The target is a blue (type 1) copper domain-containing protein from Paenibacillus.

Target sequence: MDPAKFNGTTAASAPAEVKTYRIDIKEFSFGSEPLTVEAGSKVIFTNYDDMKHNAVAVDGSFASPLLAKGESYTVTLDKAGTIDYYCEPHKSFMTGQIIVK

Starting nanobody binder, numbered sequentially along the chain: QVQLQESGGGLVQAGGSLRLSCAGSGRTSNFYSMAWFRQAPGKEREFVSSIRWADGKTVYRDSVKGRFTIARDNAANAVYLQMNSLKPEDTAVYYCAASDDENLLEYWGQGTQVTVSS

Here is the predicted structure of the unmutated complex.
Amino acid sequence: MDPAKFNGTTAASAPAEVKTYRIDIKEFSFGSEPLTVEAGSKVIFTNYDDMKHNAVAVDGSFASPLLAKGESYTVTLDKAGTIDYYCEPHKSFMTGQIIVK
Amino acid sequence: QVQLQESGGGLVQAGGSLRLSCAGSGRTSNFYSMAWFRQAPGKEREFVSSIRWADGKTVYRDSVKGRFTIARDNAANAVYLQMNSLKPEDTAVYYCAASDDENLLEYWGQGTQVTVSS
Repeated sequence: MDPAKFNGTTAASAPAEVKTYRIDIKEFSFGSEPLTVEAGSKVIFTNYDDMKHNAVAVDGSFASPLLAKGESYTVTLDKAGTIDYYCEPHKSFMTGQIIVK
Repeated sequence: QVQLQESGGGLVQAGGSLRLSCAGSGRTSNFYSMAWFRQAPGKEREFVSSIRWADGKTVYRDSVKGRFTIARDNAANAVYLQMNSLKPEDTAVYYCAASDDENLLEYWGQGTQVTVSS
């Protein structure tokens, strides 16, 4: 009996490393471009403005508290899709998008 | 009750200068901060500059550093924006904004048009 026939199967290597991405909140902005990440990635929002800001997903998948200068909020994005988000106090002009592949 | 009124906009040739003013009324205590934003046709409103009242700390959008100066007016809840070395890409409606605290830019003016001809 050829041993390879019984169990040559191993799971494809799991990607062991969780990728972490940063969104720097400054100048009343989340950045000019959508952020693209892989499913399971972490995203860290850090506020560099003196005004407090938060990040609230339109679809309800995350909602940070208001972040003072230097404070951060981390979210893990497990589900593929496009997430529109905004700063709640400044929603008329502070918006962003994360694309989860 | 609180009102912000911008003035000083207009048409200027590239390389020229303008000074925008914003005066706050309906309030006797200082704002926490005052700021300038701008919006060009077809673009999102964007931050230009701010000043924190207590200590005068200023912040500038990178593209205007060295060309624009925000300062407090001596007499009142008022600021000005000195705009030098103007470029066509500075063409926009400029809005004054103010906040009572670090949470919300609650007060907004109606805007003043700045047009920089090439």

All structures and outcomes here are computed predictions, not experimental measurements.

## Design 1

Are the binder mutations N103M and L105A likely to reinforce the interaction with the target?

Prediction: No, likely greatly undermined, so the starting design stays. In the binder's CDR3 loop, Leu105 originally rests against target Phe28, Met51 and His90, while Asn103 makes only glancing contact. The variant has no reliable pose, but alanine may be too small to fill leucine's place.

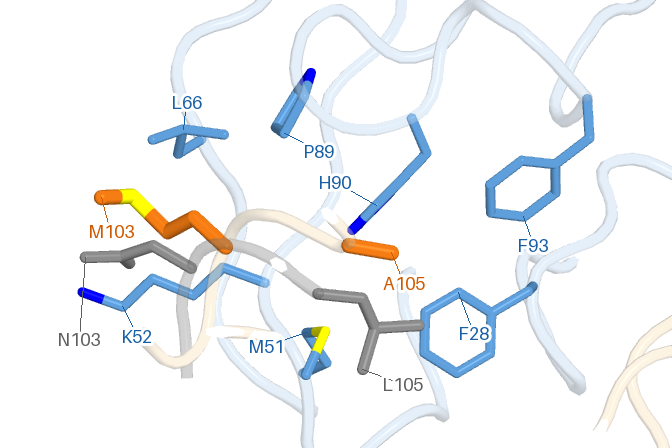
N103M and L105A near target Phe28, Met51 and His90, with old side chains gray, new ones orange and target residues blue. Only one of the repeated predictions is pictured each time, with dashes for its possible hydrogen bonds; the discussion ignores those that don't recur across predictions.

## Design 2

Are Y32I and L104Y harmful or helpful to the complex?

Prediction: Harmful. Binder Tyr104 meets target Pro89 as leucine did, while Ile32 in CDR1 gives up a faint contact with target Met51. Binder Asn103 even gains packing against target Leu66, so the contacts do not explain the decline.

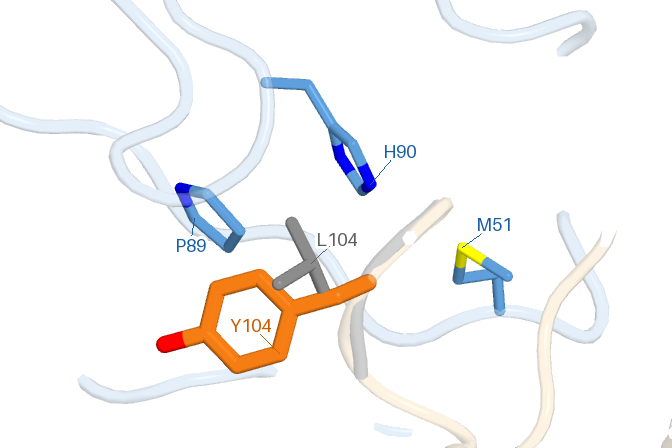
L104Y beside target Met51, Pro89 and His90.

## Design 3

Is binding increased, decreased or unchanged by Y32F, R52F, S99D and D101L?

Prediction: Sharply decreased. Binder Phe52 cannot keep arginine's salt bridge to target Asp50, the pose shifts, and binder Glu102 loses its hold on target Lys52. These losses may outweigh the new contacts, which include binder Phe32 and Leu101 against target Met51.

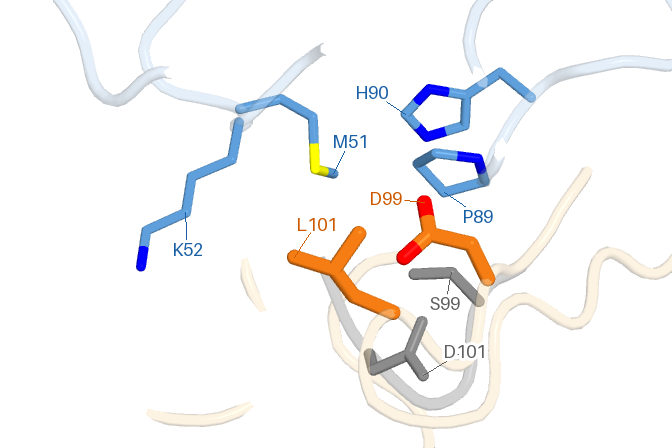
D101L and S99D near target Met51, Pro89 and His90, with the old binder laid onto the new pose.

## Design 4

Does the variant with Y32S, S99R, E102D and L104Y outperform the best design so far at binding?

Prediction: No, it badly underperforms, and its placement is uncertain. Binder Ser99 originally sits against target Met51, where a long, charged arginine may not fit, though the four mutations cannot be separated.

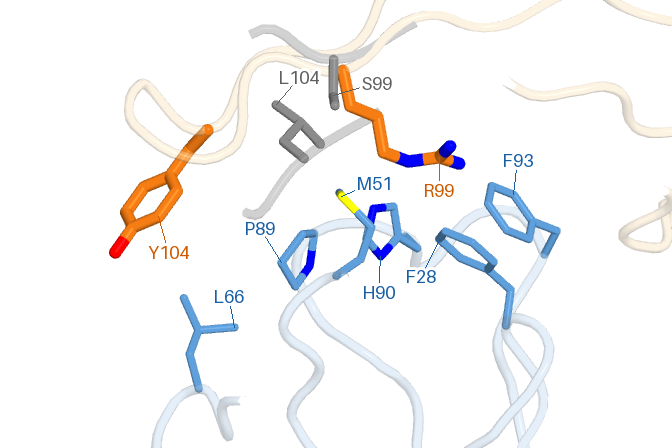
S99R and L104Y near target Met51 and Pro89, overlaid on the earlier design's pose.

## Design 5

Is the interaction likely to be reinforced by E102V and L104N?

Prediction: No, likely severely undermined. Binder Glu102 originally holds target Lys52 through packing, a backbone hydrogen bond and a salt bridge, while binder Leu104 lies against target Pro89. No dependable pose emerges, but removing both a charge and a hydrophobic side chain is a plausible cause.

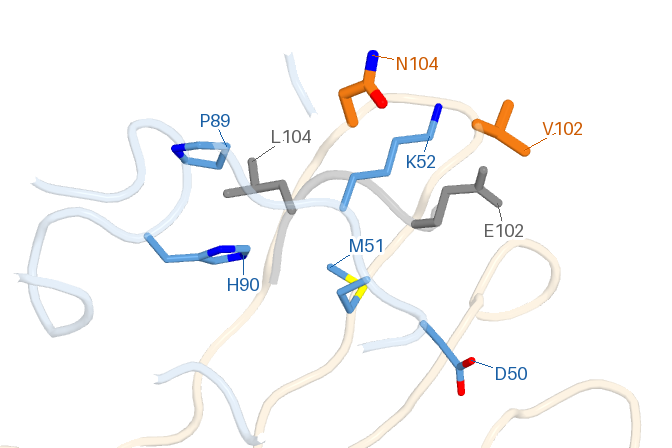
E102V and L104N near target Lys52 and Pro89, overlaid on the earlier design's pose.

## Design 6

Do S33Q, R52I, K57P and L105F harm or help the complex?

Prediction: They harm it greatly. Replacing Arg52 and Lys57 in the binder's CDR2 removes their salt bridges to target Asp50, probably leaving that acid poorly compensated. Binder Phe105 still meets target Phe28 and Met51 but loses the backbone hydrogen bond to His90. Binder Gln33, like serine, only grazes target Met51.

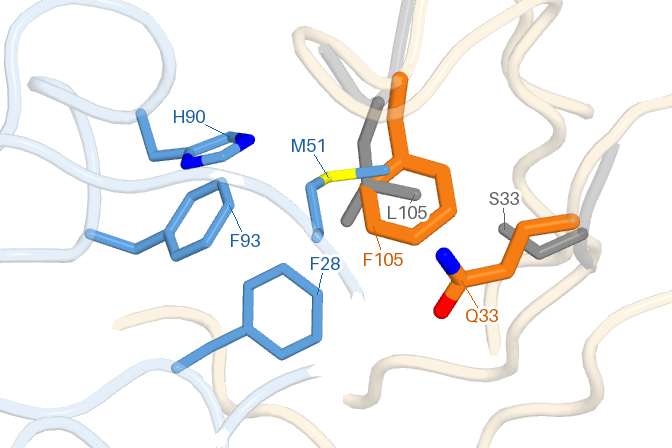
L105F and S33Q with target Phe28, Met51 and His90.

## Design 7

How would you classify binding after Y32V and L104V: increased, decreased or unchanged?

Prediction: About unchanged, and the starting design is retained. Binder Val104 still reaches target Pro89, suggesting that a smaller side chain suffices there. Binder Val32 loses a marginal contact with target Met51, and binder Glu102 loses its salt bridge to target Lys52, without evident net cost.

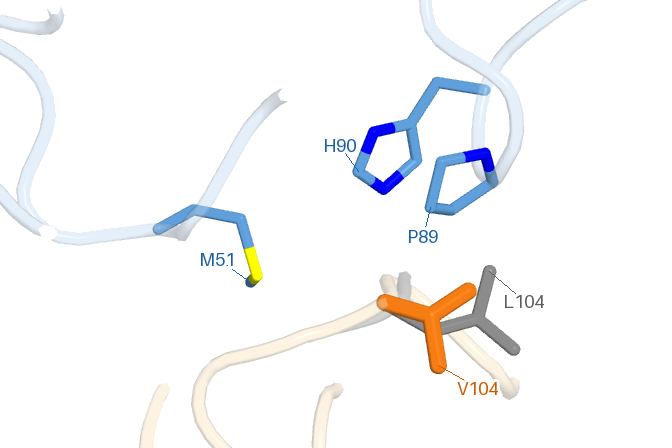
L104V beside target Met51, Pro89 and His90.

## Design 8

Does the S99A and E102D variant outperform the best design so far?

Prediction: Yes, it outperforms, and both mutations carry forward. Binder Ala99 stays against target Met51, a suitable neighbor for a methyl group. The shorter Asp102 keeps glutamate's interactions with target Lys52 and adds packing on Met51. Binder Asp62 also gains a backbone hydrogen bond to target Glu27. Either mutation could be responsible.

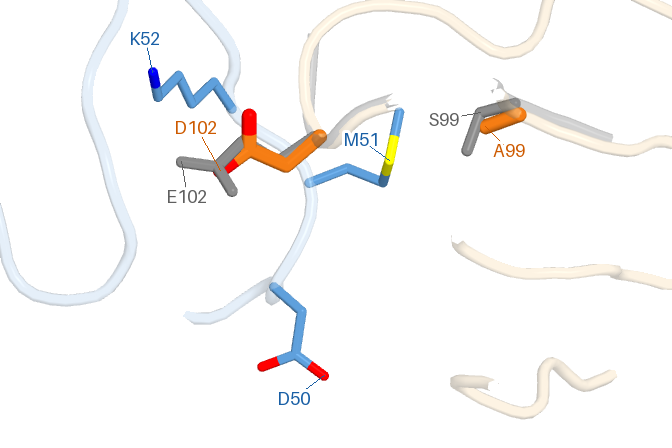
E102D and S99A with target Asp50, Met51 and Lys52.

## Design 9

Are D102R, N103D, L104S and L105F likely to reinforce the interaction?

Prediction: No, likely greatly undermined. Binder Arg102 pairs with target Asp50, while binder Asp103 takes over the salt bridge to target Lys52. Binder Ser104 meets target His90 instead of Pro89, and binder Phe105 loses the backbone hydrogen bond to His90. The new charge pairs apparently cannot offset the disruption.

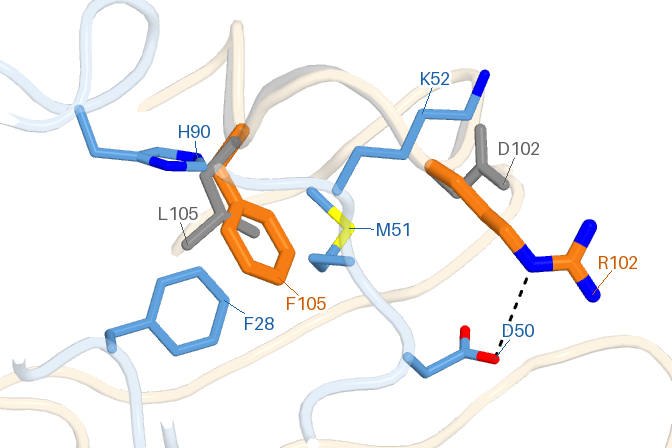
D102R and L105F with target Phe28, Asp50, Lys52 and His90.

## Design 10

Are N103E and L104A harmful or helpful to the complex?

Prediction: Helpful, and both join the best design so far. Where asparagine only brushed the surface, binder Glu103 forms a salt bridge with target Lys52 and leans on Leu66. Binder Ala104 largely lets go of target Pro89, and packing on target Met51 passes from binder Tyr32, Ala99 and Asp102 to Leu105. The added charge pair may explain the gain, but it is not tested alone.

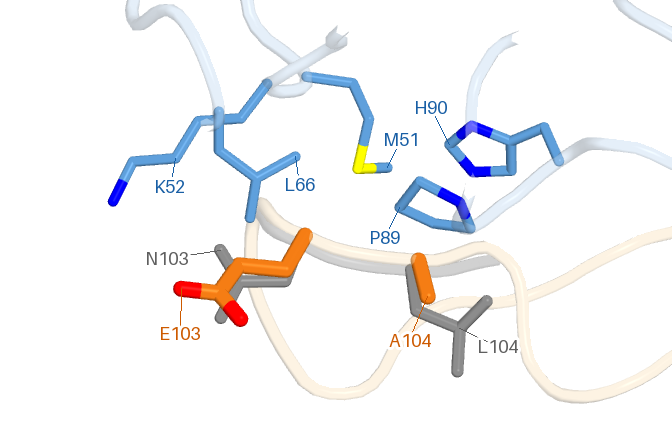
N103E and L104A with target Lys52, Leu66 and Pro89.

## Design 11

Is binding increased, decreased or unchanged by K57R and A99P?

Prediction: Greatly decreased, with no trustworthy pose. Beforehand, binder Lys57 pairs with target Asp50, and binder Ala99 lightly touches target Met51. Proline may distort CDR3, or arginine may fit poorly despite keeping the charge.

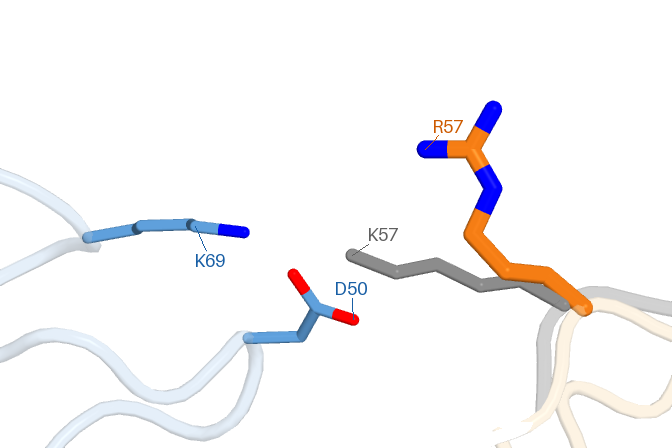
K57R near target Asp50 and Lys69, overlaid on the earlier design's pose.

## Design 12

Does the variant with N30G, F31L, S33M and D101T outperform the best design so far?

Prediction: Yes, it outperforms, and all four mutations are kept. Binder positions 30 and 31 have no lasting target contact before or after. Binder Met33 skims target Phe28 and Asp50 as well as Met51, and binder Thr101 skims Met51 as aspartate did. Such faint contacts do not explain the gain.

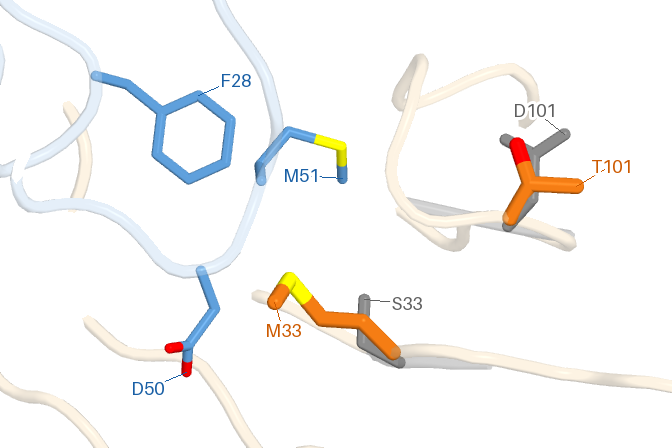
S33M and D101T with target Phe28, Asp50 and Met51.

## Design 13

Is the interaction likely to be reinforced by M33V and T101M?

Prediction: No, likely severely undermined. Binder Met33 and Thr101 both lie at the edge of target Met51, yet replacing them leaves no reliable pose. Their light contacts offer no clear reason for so large an effect.

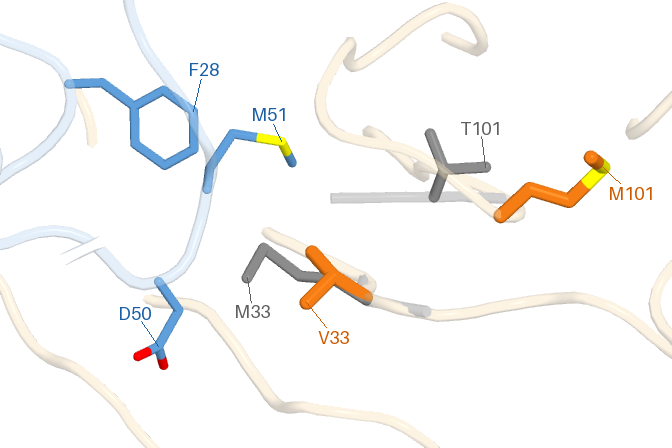
M33V and T101M near target Phe28, Asp50 and Met51, overlaid on the earlier design's pose.

## Design 14

Are S29D and G56D harmful or helpful to the complex?

Prediction: Neither; roughly neutral, and they are not kept. These binder positions, in CDR1 and CDR2, make no persistent target contact in either design, so the added acids probably face solvent.

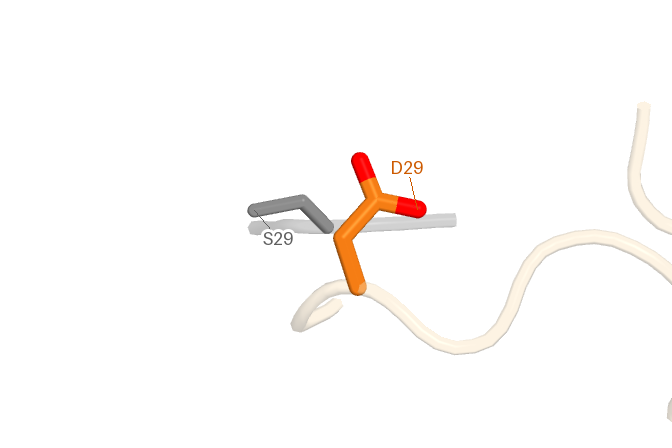
S29D, with no target residue close enough to be drawn.

## Design 15

How would you classify binding after A99L and L105W: increased, decreased or unchanged?

Prediction: Sharply decreased. Beforehand, binder Leu105 nestles against target Phe28 and Met51, with binder Ala99 just reaching that methionine. Enlarging both may crowd this patch, though there is no dependable pose to confirm it.

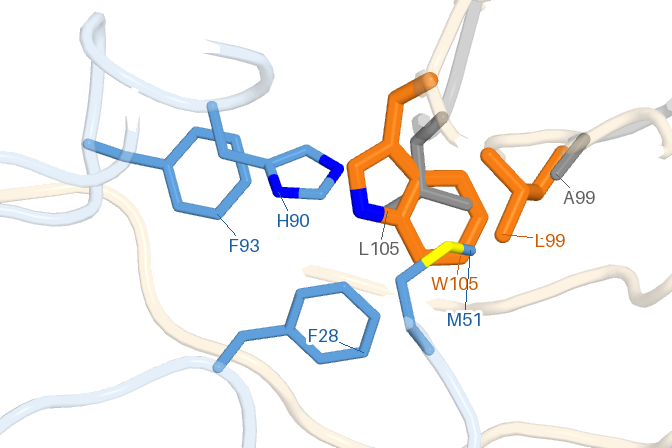
L105W and A99L near target Phe28, Met51 and His90, overlaid on the earlier design's pose.

## Design 16

Does the K57R and L105T variant outperform the best design so far?

Prediction: No, it underperforms by far and cannot be placed with confidence. A small, polar threonine may cover target Phe28 and Met51 less well than binder Leu105. K57R, which alters a partner of target Asp50, also appears in Design 11 and may contribute to both declines.

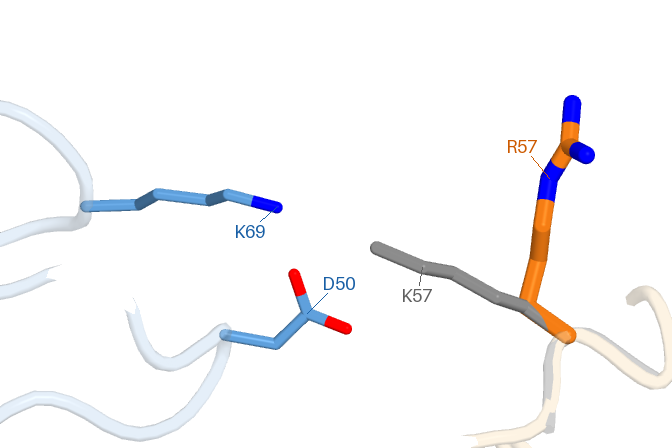
K57R beside target Asp50 and Lys69, with the variant laid onto the earlier design's pose.

## Design 17

Are A54S and G56D likely to reinforce the interaction?

Prediction: No, likely left about as is, and neither carries forward. These positions in the binder's CDR2 do not consistently touch the target before or after, which may be why they tolerate polar replacements.

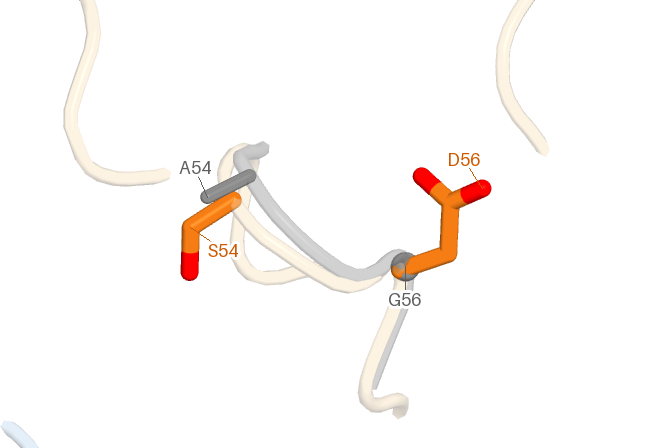
A54S and G56D, with no target residue near enough to be drawn.

## Design 18

Do T101V and D102W harm or help the complex?

Prediction: They harm it. Binder Trp102 keeps the backbone hydrogen bond and packing with target Lys52 but cannot form the salt bridge. Binder Val101, like threonine, only grazes target Met51. Losing the negative charge may matter, although Design 7 tolerates losing the bridge with the acid still present.

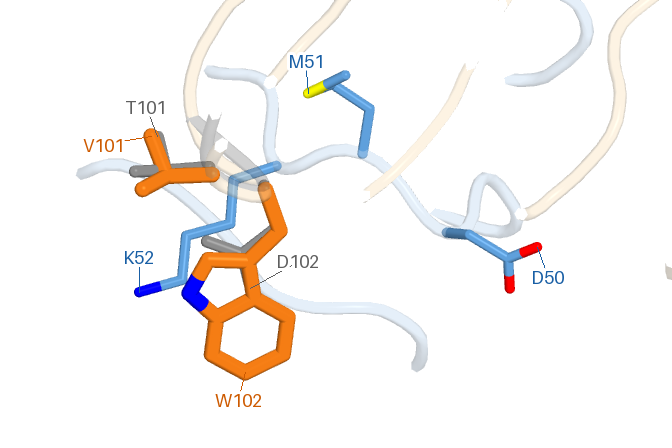
D102W and T101V with target Asp50, Met51 and Lys52.

## Design 19

Is binding increased, decreased or unchanged by K57Q and L105Y?

Prediction: Decreased. Binder Tyr105 preserves leucine's contacts with target Phe28, Met51 and His90, but neutral Gln57 gives up the salt bridge to target Asp50. That loss may outweigh the new packing of binder Tyr32 and Ala99 against target Met51, though tyrosine's bulk could also contribute.

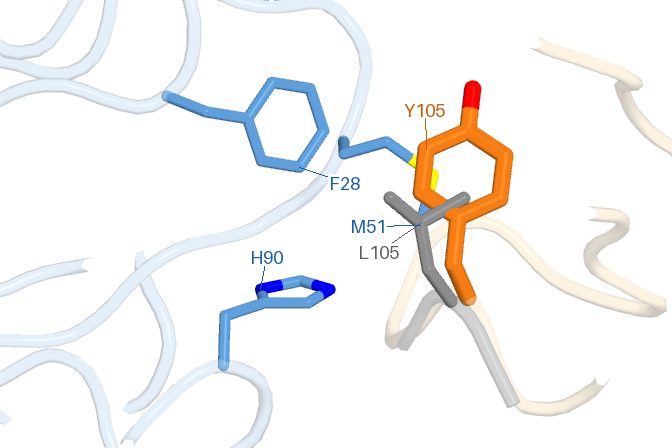
L105Y with target Phe28, Met51 and His90.

## What the predictions favor

The overall best is Design 12, which carries N30G, F31L, S33M, S99A, D101T, E102D, N103E and L104A and is predicted to bind far better than the start.

Final sequence: QVQLQESGGGLVQAGGSLRLSCAGSGRTSGLYMMAWFRQAPGKEREFVSSIRWADGKTVYRDSVKGRFTIARDNAANAVYLQMNSLKPEDTAVYYCAAADTDEALEYWGQGTQVTVSS

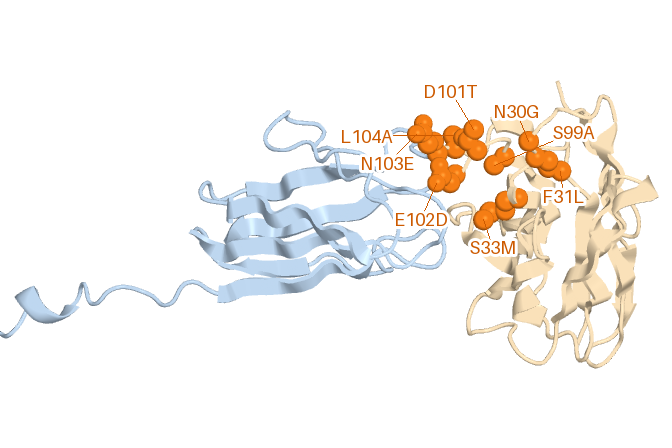
The final complex, with the target pale blue, the binder pale orange and side chains that differ from the start as orange spheres.

The predictions favor hydrophobic cover for target Phe28, Met51 and Phe93. The binder's framework residues Phe37, Arg45, Phe47 and Trp108, never mutated here, pack around the two phenylalanines. Binder Leu105 lies against target Phe28 and Met51 and makes a backbone hydrogen bond to His90.

They also favor complementary charges: basic Arg52 and Lys57 on the binder for target Asp50, and acidic Asp102 and Glu103 on the binder for target Lys52. Small side chains suit binder position 99 and suffice at 104, while positions 29, 54 and 56 tolerate the polar replacements tried.

Because mutations always come in groups, the cautions are inferences. The predictions argue against replacing binder Leu105 with anything smaller or aromatic, altering Arg52 or Lys57, removing the acid at 102, or putting bulk, charge or proline at 99.